The target was CwlJ, a cell wall hydrolase from Bacillus subtilis.

Target sequence: MAVVRATSADVDLMARLLRAEAEGEGKQGMLLVGNVGINRLRANCSDFKGLRTIRQMIYQPHAFEAVTHGYFYQRARDSERALARRSINGERRWPAKFSLWYFRPQGDCPAQWYNQPFVARFKSHCFYQPTAETCENVYNTF

Starting minibinder sequence: AREYLMRVLRASRGSEFARMSDEELAKDAEFLVEAFEEDGDFSDVFENFTEEEIEALKEYIRSR

Here is the predicted structure of the unmutated complex.
């Protein structure tokens, strides 16, 4: 069951995002990117207040570098569409279960991201979840 | 072996795994095992885990 409204076009768009952001991180790494995106959309807090659609979440300014590059506009595979559906259906995995941010560092993962606590590293990506002051909703809504 | 992995994860990781239901922890345990099976070199993920947790993951993979 989808936990957010999603058309087939939304599934395709999400799949392109997962491929462009995390293809090199494997299936699990791509699912984690999808988890962060869906968390942002559902949490409706902090920098993510007002997001209502998958498209808005993906194209939110400065949210995903990938949308500025041509690779994002190439067709995703059936496997990436399947991963997009898993995240849209509410599957959440550690370390992205409550994460709202990730990034690829040069070297070690910093202990905080703009005062938000580090959760863990998965391959090249460092994942961060919010303090309760920043976004209690991500811990209580899902 | 799955039960062992789940017990080790719950004991060693604290709040994230400790708050999960048994059903959700089993899904997260399986997610980690699948990533380990596919990657071959899982060193960046292992840095988050103790040697006991890593051995529990390897044991579960062997038992599958």
């Amino acid at each position: 069951m989808a936990v957010v409204r999603a058309t087939s076009a939304d599934v395709d768009l999400m799949a392109r995002l997962l491929r462009a952001e995390a293809e090199g991180e494997g299936k699990q790494g791509m699912l984690l990117v999808g988890n962060v995106g869906i968390n942002r959309l559902r949490a409706n807090c902090s920098d993510f207040k007002g997001l209502r659609t998958i498209r808005q979440m993906i194209y939110q300014p400065h949210a995903f570098e990938a949308v500025t590059h041509g690779y994002f506009y190439q067709r995703a595979r059936d496997s990436e569409r399947a991963l997009a559906r898993r995240s849209i259906n509410g599957e959440r995995r550690w370390p992205a279960k409550f994460s709202l941010w990730y990034f690829r560092p040069q070297g070690d993962c910093p202990a905080q991201w703009y005062n938000q606590p580090f959760v863990a590293r998965f391959k090249s990506h460092c994942f961060y979840q919010p303090t309760a002051e920043t976004c209690e909703n991500v811990y209580n809504t899902f | 072996a799955r039960e062992y992995l789940m017990r080790v994860l719950r004991a060693s990781r604290g709040s994230e795994f400790a708050r999960m239901s048994d059903e959700e922890l089993a899904k997260d345990a399986e997610f980690l095992v699948e990533a380990f099976e596919e990657d071959g070199d899982f060193s960046d993920v292992f840095e988050n885990f103790t040697e006991e947790e890593i051995e529990a993951l390897k044991e579960y993979i062997r038992s599958r």

All structures and binding outcomes described here were computed, and none was measured.

The binder bearing D28Q was predicted to outperform the starting design. In the binder's third helix, Asp28 had formed salt bridges with target Arg93 and Lys97 and a hydrogen bond to the backbone of target Trp94. Glutamine gave up the salt bridges but kept the hydrogen bond, and it lay against Trp94 as well as Arg93. The fit of the longer, neutral side chain apparently mattered more than charge pairing. This candidate became the parent, the design on which further edits were made.

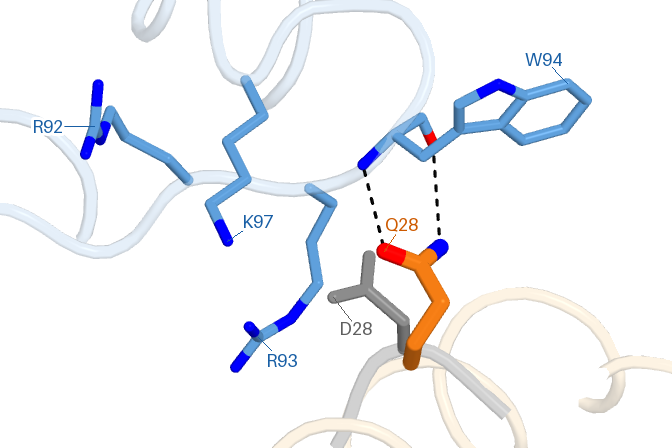
D28Q beside target Arg93, Trp94 and Lys97, with the old side chain in gray, the new one in orange and target residues in blue. Dashes in these pictures mark polar contacts in a single prediction; only those that persist from model to model count as bonds in the text.

Relative to the parent, E47D did not appreciably alter the predicted association with the target. The binder's loop residue Glu47 had rested on target Arg121, close to the like charge of target Asp108. The shorter aspartate formed a salt bridge with Arg121, but binder Asp39 lost its bridge to target Lys123, and the changes may have offset one another. The edit was not kept.

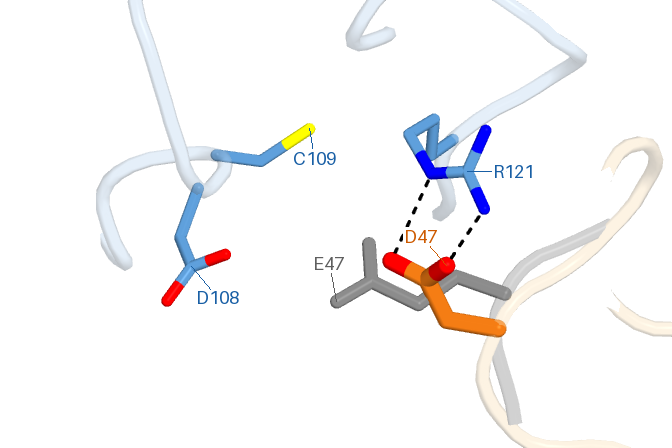
E47D with target Asp108, Cys109 and Arg121.

When E16Y was modelled, the complex was slightly destabilized. Glu16, in the binder's second helix, had touched target Trp94 and Phe98. Tyrosine kept both contacts, reached target Val119 and Lys97, and hydrogen-bonded to the latter's backbone. However, binder Val45 lost contact with target Phe122, suggesting that the ring was accommodated at a cost elsewhere. The parent was retained.

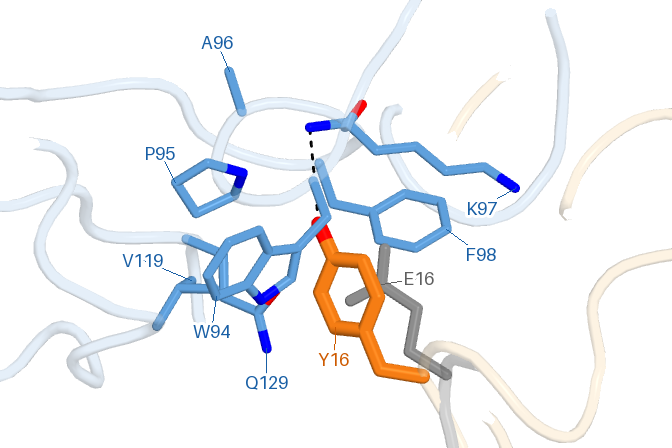
E16Y among target Trp94, Lys97, Phe98 and Val119.

The Q28M variant was predicted to be a far weaker binder and was discarded. It could not be placed reliably on the target, so its contacts were unknown. Methionine resembles glutamine in size but lacks the amide, and loss of the hydrogen bond to the backbone of target Trp94 was a plausible cause.

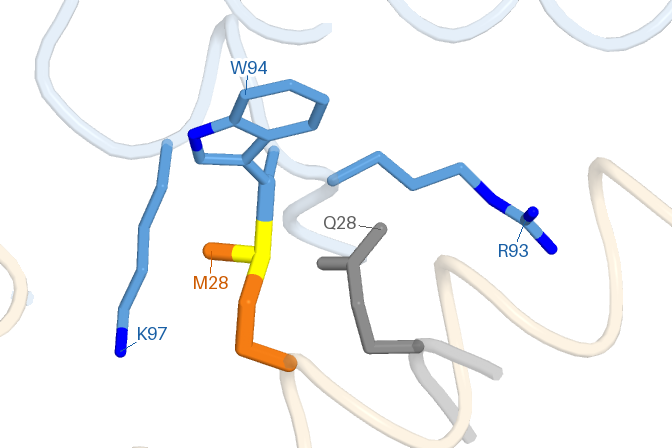
Q28M with target Arg93, Trp94 and Lys97.

The candidate bearing E16Q performed like the parent in the predictions. Glutamine preserved the packing against target Trp94 and Phe98 and added a hydrogen bond to target Gln129. The negative charge at binder position 16 thus seemed dispensable, although the new bond brought no evident benefit. The parent stayed as it was.

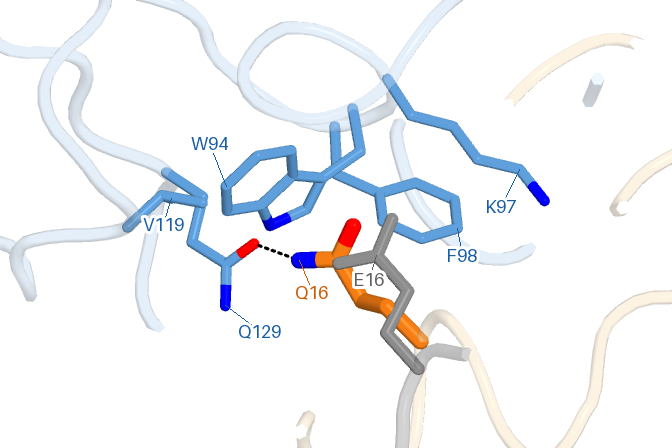
E16Q with target Trp94, Phe98 and Gln129.

Compared with the parent, V33A+S43D+E59A left the computed association about the same. These binder positions lay in the third helix, the following loop and the fourth helix, respectively. None made a persistent contact with the target before or after editing, which probably explained the tolerance. The edits were not carried forward.

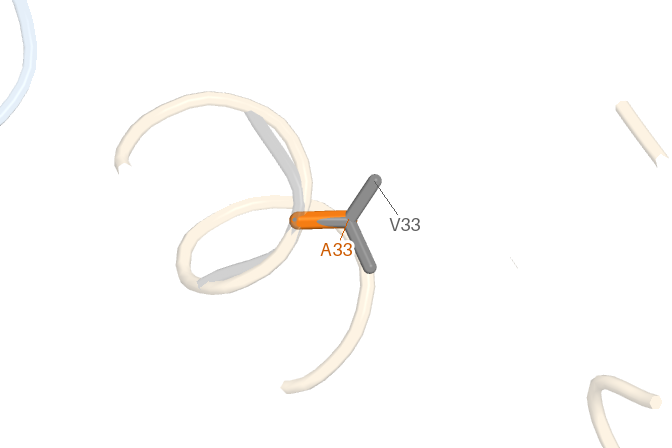
V33A, with no target residue near enough to be drawn.

When E38R was modelled, the complex was greatly destabilized. Glu38, in the binder's third helix, had lain against target Gly26 and hydrogen-bonded to the backbone of target Lys27. Arginine cannot accept such a bond, and its positive charge may also have been unwelcome near target Lys123. No dependable binding arrangement emerged to test either idea, and the edit was dropped.

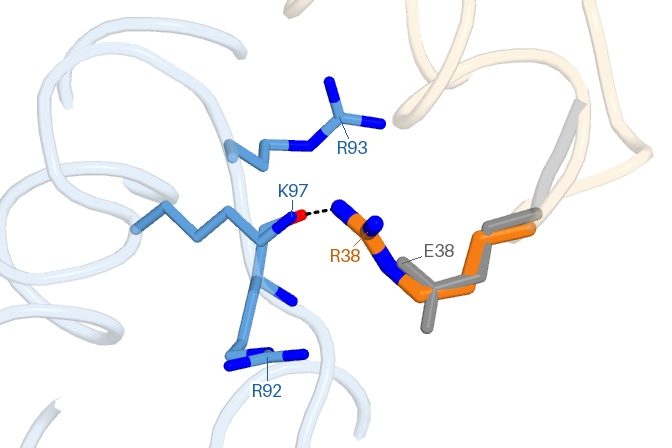
E38R with target Arg92, Arg93 and Lys97, the parent superimposed on the new pose.

The E16Q+V45T+E47S variant, modelled with the target, seemed no different as a binder. Binder Gln16 touched target Lys97 in place of Trp94 while staying on Phe98. In the binder's loop, Thr45 retained valine's contact with target Phe122 and also bonded to the backbone of target Lys123, whereas Ser47 no longer reached target Arg121. These exchanges appeared roughly neutral in sum, and none was adopted.

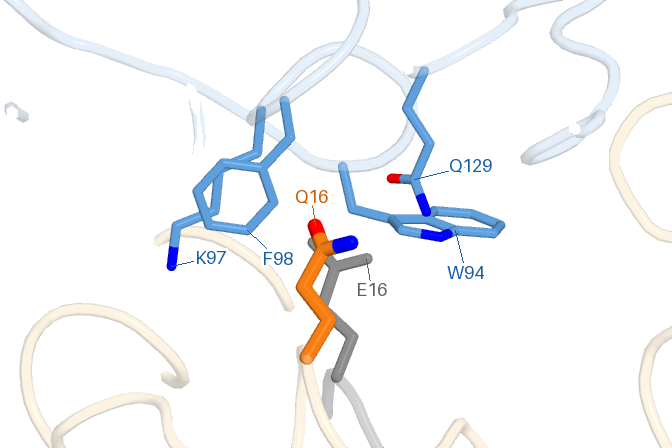
E16Q with target Trp94, Lys97 and Phe98.

The binder bearing E16P+E24D+F31E+V45Q was predicted to fall far short of the parent, and its position on the target was uncertain. Phe31, in the binder's third helix, had nestled among target Gln28, Leu31, Leu32 and Arg93, a partly hydrophobic site likely to suit a carboxylate poorly. Proline could also have disturbed the second helix. No edit could be blamed individually, and all were discarded.

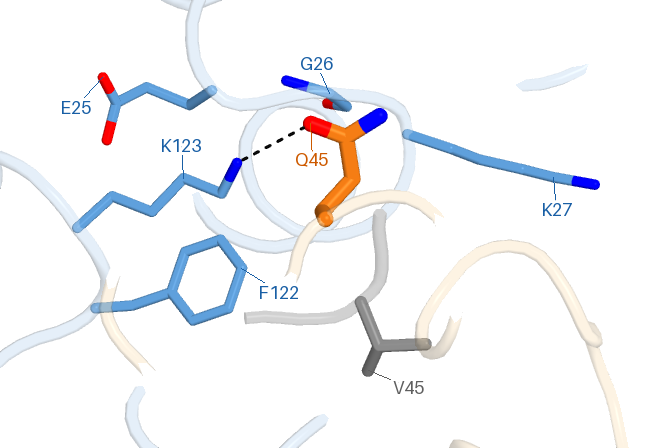
V45Q with target Lys27, Phe122 and Lys123, the parent overlaid on the new pose.

Relative to the parent, E16F+Q28W+A35H+V45N greatly weakened the predicted association, leaving no trustworthy model of the complex. Tryptophan replaced the binder amide that had bonded to the backbone of target Trp94. Histidine added bulk in the third helix, where the small Ala35 had fitted against target Gln28 and Phe122. Crowding at either site was a possible cause, and the parent was kept.

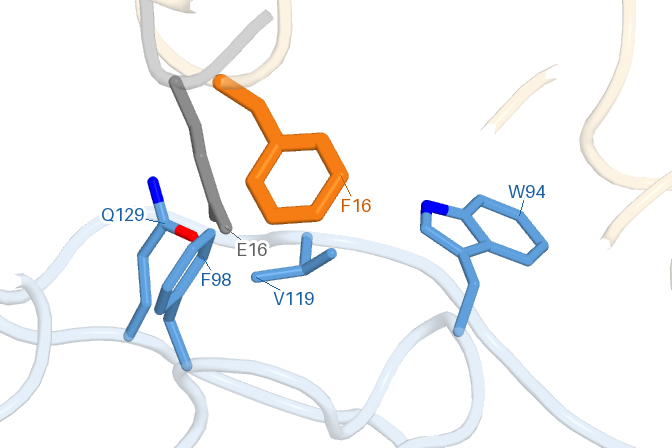
E16F with target Trp94, Phe98, Val119 and Gln129, the parent laid onto the new pose.

When E16W+E24D+V45D+F46W was modelled, the complex was destabilized. The binder's loop residue Phe46 had packed against target Trp94, Pro95 and Phe122, but tryptophan there found no lasting contact. Binder Asp45 lost Phe122, and Asp24 only grazed target Lys97, with which the longer glutamate had formed a salt bridge. New contacts from binder Trp16 to target Val119 and Gln129 apparently did not compensate, and the candidate was set aside.

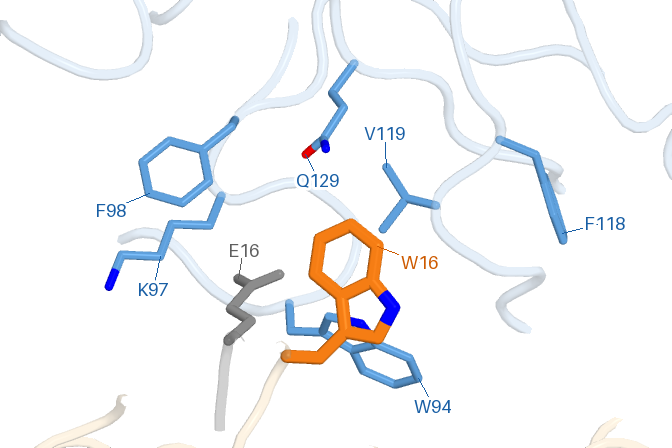
E16W among target Trp94, Phe98, Val119 and Gln129.

The Q28E+V33A+F49L variant was computed to be a much weaker binder and was not retained. Binder Glu28 kept the hydrogen bond to target Trp94 and gained a salt bridge with target Arg93, but no longer packed against the tryptophan. Binder Leu49 also lost phenylalanine's contact with Trp94, as did the unedited Glu16, while position 33 remained away from the target. Uncovering Trp94 was a reasonable explanation, although the contributions could not be separated.

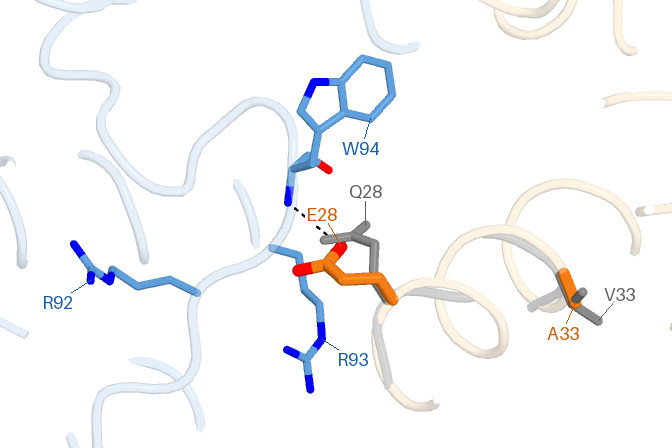
Q28E+V33A with target Arg92, Arg93 and Trp94.

The binder bearing F46I was expected to perform about as well as the parent. Isoleucine still touched target Trp94 and Phe122, though not Pro95, so a nonaromatic hydrophobic residue seemed adequate here. Binder Leu32 and Phe49 both lost contact with Trp94, indicating that some of the packing around it could be spared. The parent was unchanged.

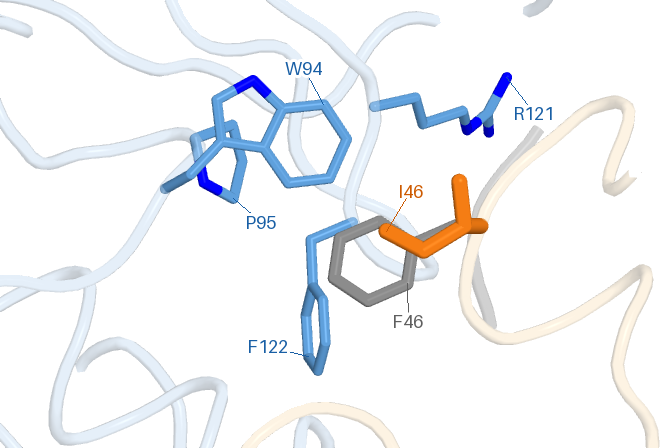
F46I with target Trp94, Pro95 and Phe122.

Against the parent, Q28H+D39S+V45T sharply weakened the computed association, and the binder could not be positioned with confidence. Histidine replaced the glutamine that had fitted against target Arg93 and Trp94, while serine removed the charge that had paired with target Lys123. Because V45T had been tolerated in an earlier combination, the other two edits were the likelier causes. The set was rejected.

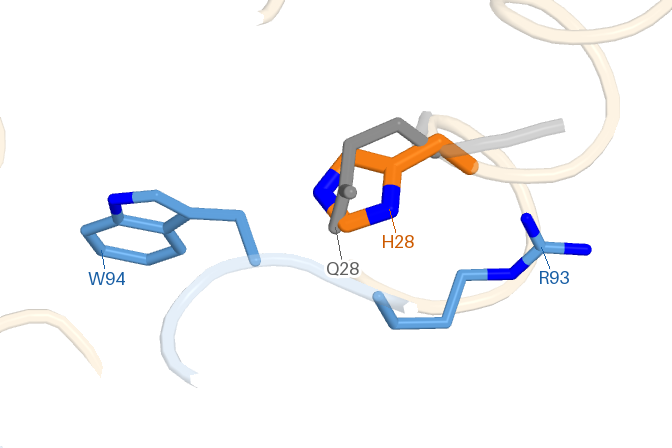
Q28H beside target Arg93 and Trp94.

When E34D+V45T+N48D was modelled, the complex was stabilized. Contacts at the edited positions did little to explain this: binder residue 34 still only brushed target Gln28, Thr45 remained against target Phe122 and bonded to the backbone of Lys123, and residue 48 had no consistent partner. Elsewhere, binder Phe31 reached Phe122, and binder Glu38 traded its contacts with target Gly26 and Lys27 for a salt bridge with Lys123. A small shift in seating may have helped. The edits were carried forward together in a new parent.

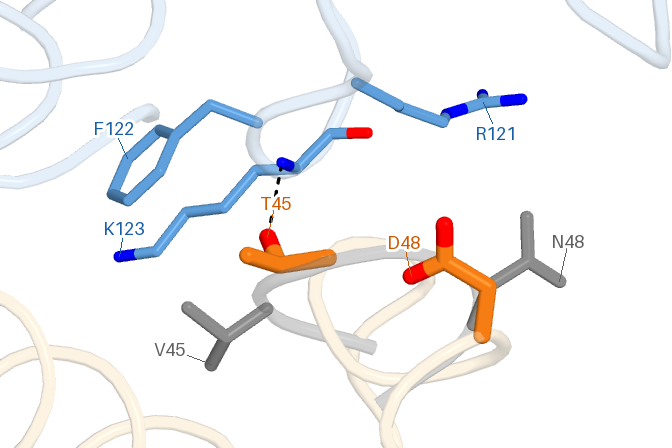
V45T+N48D with target Arg121, Phe122 and Lys123.

The A1G+E16Q+E47P+L57V variant, modelled in complex with the target, appeared to be a stronger binder than this parent. Binder Pro47 rested on target Arg121, where the parent's glutamate had made no steady contact, and it may have stiffened the loop. Binder Gln16 left target Trp94, stayed on Phe98 and hydrogen-bonded to Gln129, while binder Arg13 and Phe46 gained contact with Trp94. Positions 1 and 57 remained off the interface. E16Q alone had earlier been neutral, which made proline a plausible but unproven contributor. This candidate became the parent.

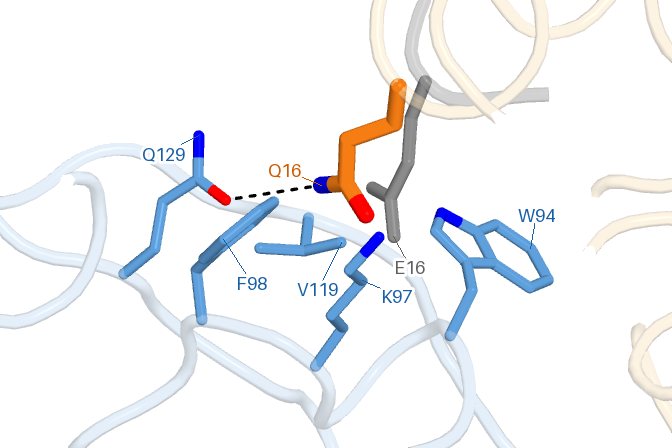
E16Q among target Trp94, Phe98, Val119 and Gln129.

The binder bearing Q16M+Q28Y+F31Y+D39Y was predicted to underperform the parent by a wide margin, with no reliable placement on the target. The edits removed the amides that had bonded to target Gln129 and Trp94, added a hydroxyl to the ring facing target Leu31 and Leu32, and eliminated an acid beside target Lys123. Any of these could have contributed, and none was kept.

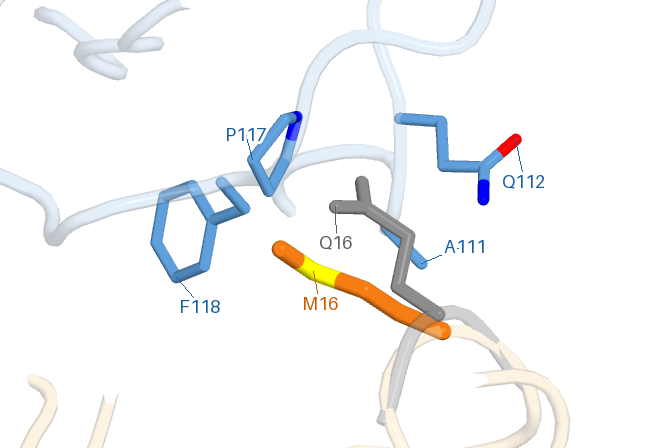
Q16M with target Ala111, Gln112, Pro117 and Phe118, the parent superimposed on the new pose.

Relative to the parent, E24T+K27E+Q28S weakened the predicted association. Along the binder's third helix, Thr24 touched target Lys97 without the former salt bridge, while Glu27 formed a bridge with target Arg93, which lysine had scarcely reached. Ser28 preserved the hydrogen bond to the backbone of target Trp94 but lost the packing against Arg93 and Trp94. The new charge pair apparently could not repay these losses, and the parent was retained.

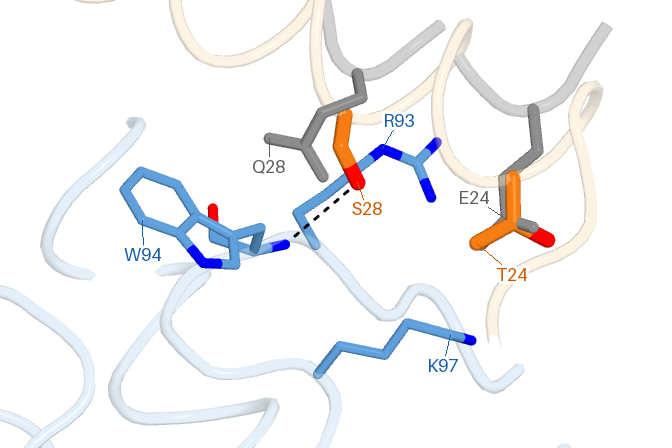
E24T+Q28S with target Arg93, Trp94 and Lys97.

The best design overall therefore carried A1G+E16Q+D28Q+E34D+V45T+E47P+N48D+L57V, and it was predicted to bind far better than the starting design, through a confidently modelled interface.

Final sequence: GREYLMRVLRASRGSQFARMSDEELAKQAEFLVDAFEEDGDFSDTFPDFTEEEIEAVKEYIRSR

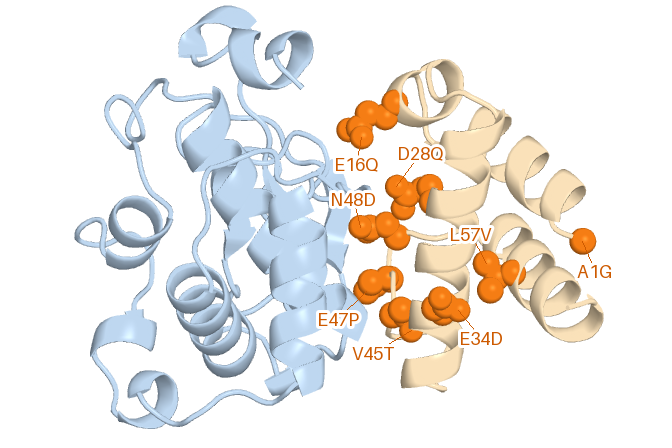
The whole final complex, with the target in pale blue, the binder in pale orange and side chains that differ from the start as orange spheres.

Taken together, the predictions favored a binder that surrounded target Trp94 and extended across to target Arg121, Phe122 and Lys123. The clearest preference was for glutamine at binder position 28, which combined a hydrogen bond to the target backbone with packing against Arg93 and Trp94. Aspartate and methionine did worse in direct comparisons, as did every combination that replaced the glutamine. Binder Arg13, Phe17, Leu32, Phe46 and Phe49 completed the cover of Trp94, with isoleucine also acceptable at 46. Position 16 accepted glutamate or glutamine, and tyrosine slightly less well.

In the binder's third helix, the favored design had phenylalanine at 31 against the target's leucines, a small residue at 35, and acids at 24, 38 and 39 near target lysines, although only position 38 was tested alone. In the loop, it combined Thr45 against target Phe122 with Pro47 and Asp48 along target Arg121. The predictions argued against arginine at 38 and against trading the packing of Gln28 for a salt bridge. Less directly, they disfavored added polarity at 31, bulk at 35, charge at 45 and tryptophan at 46.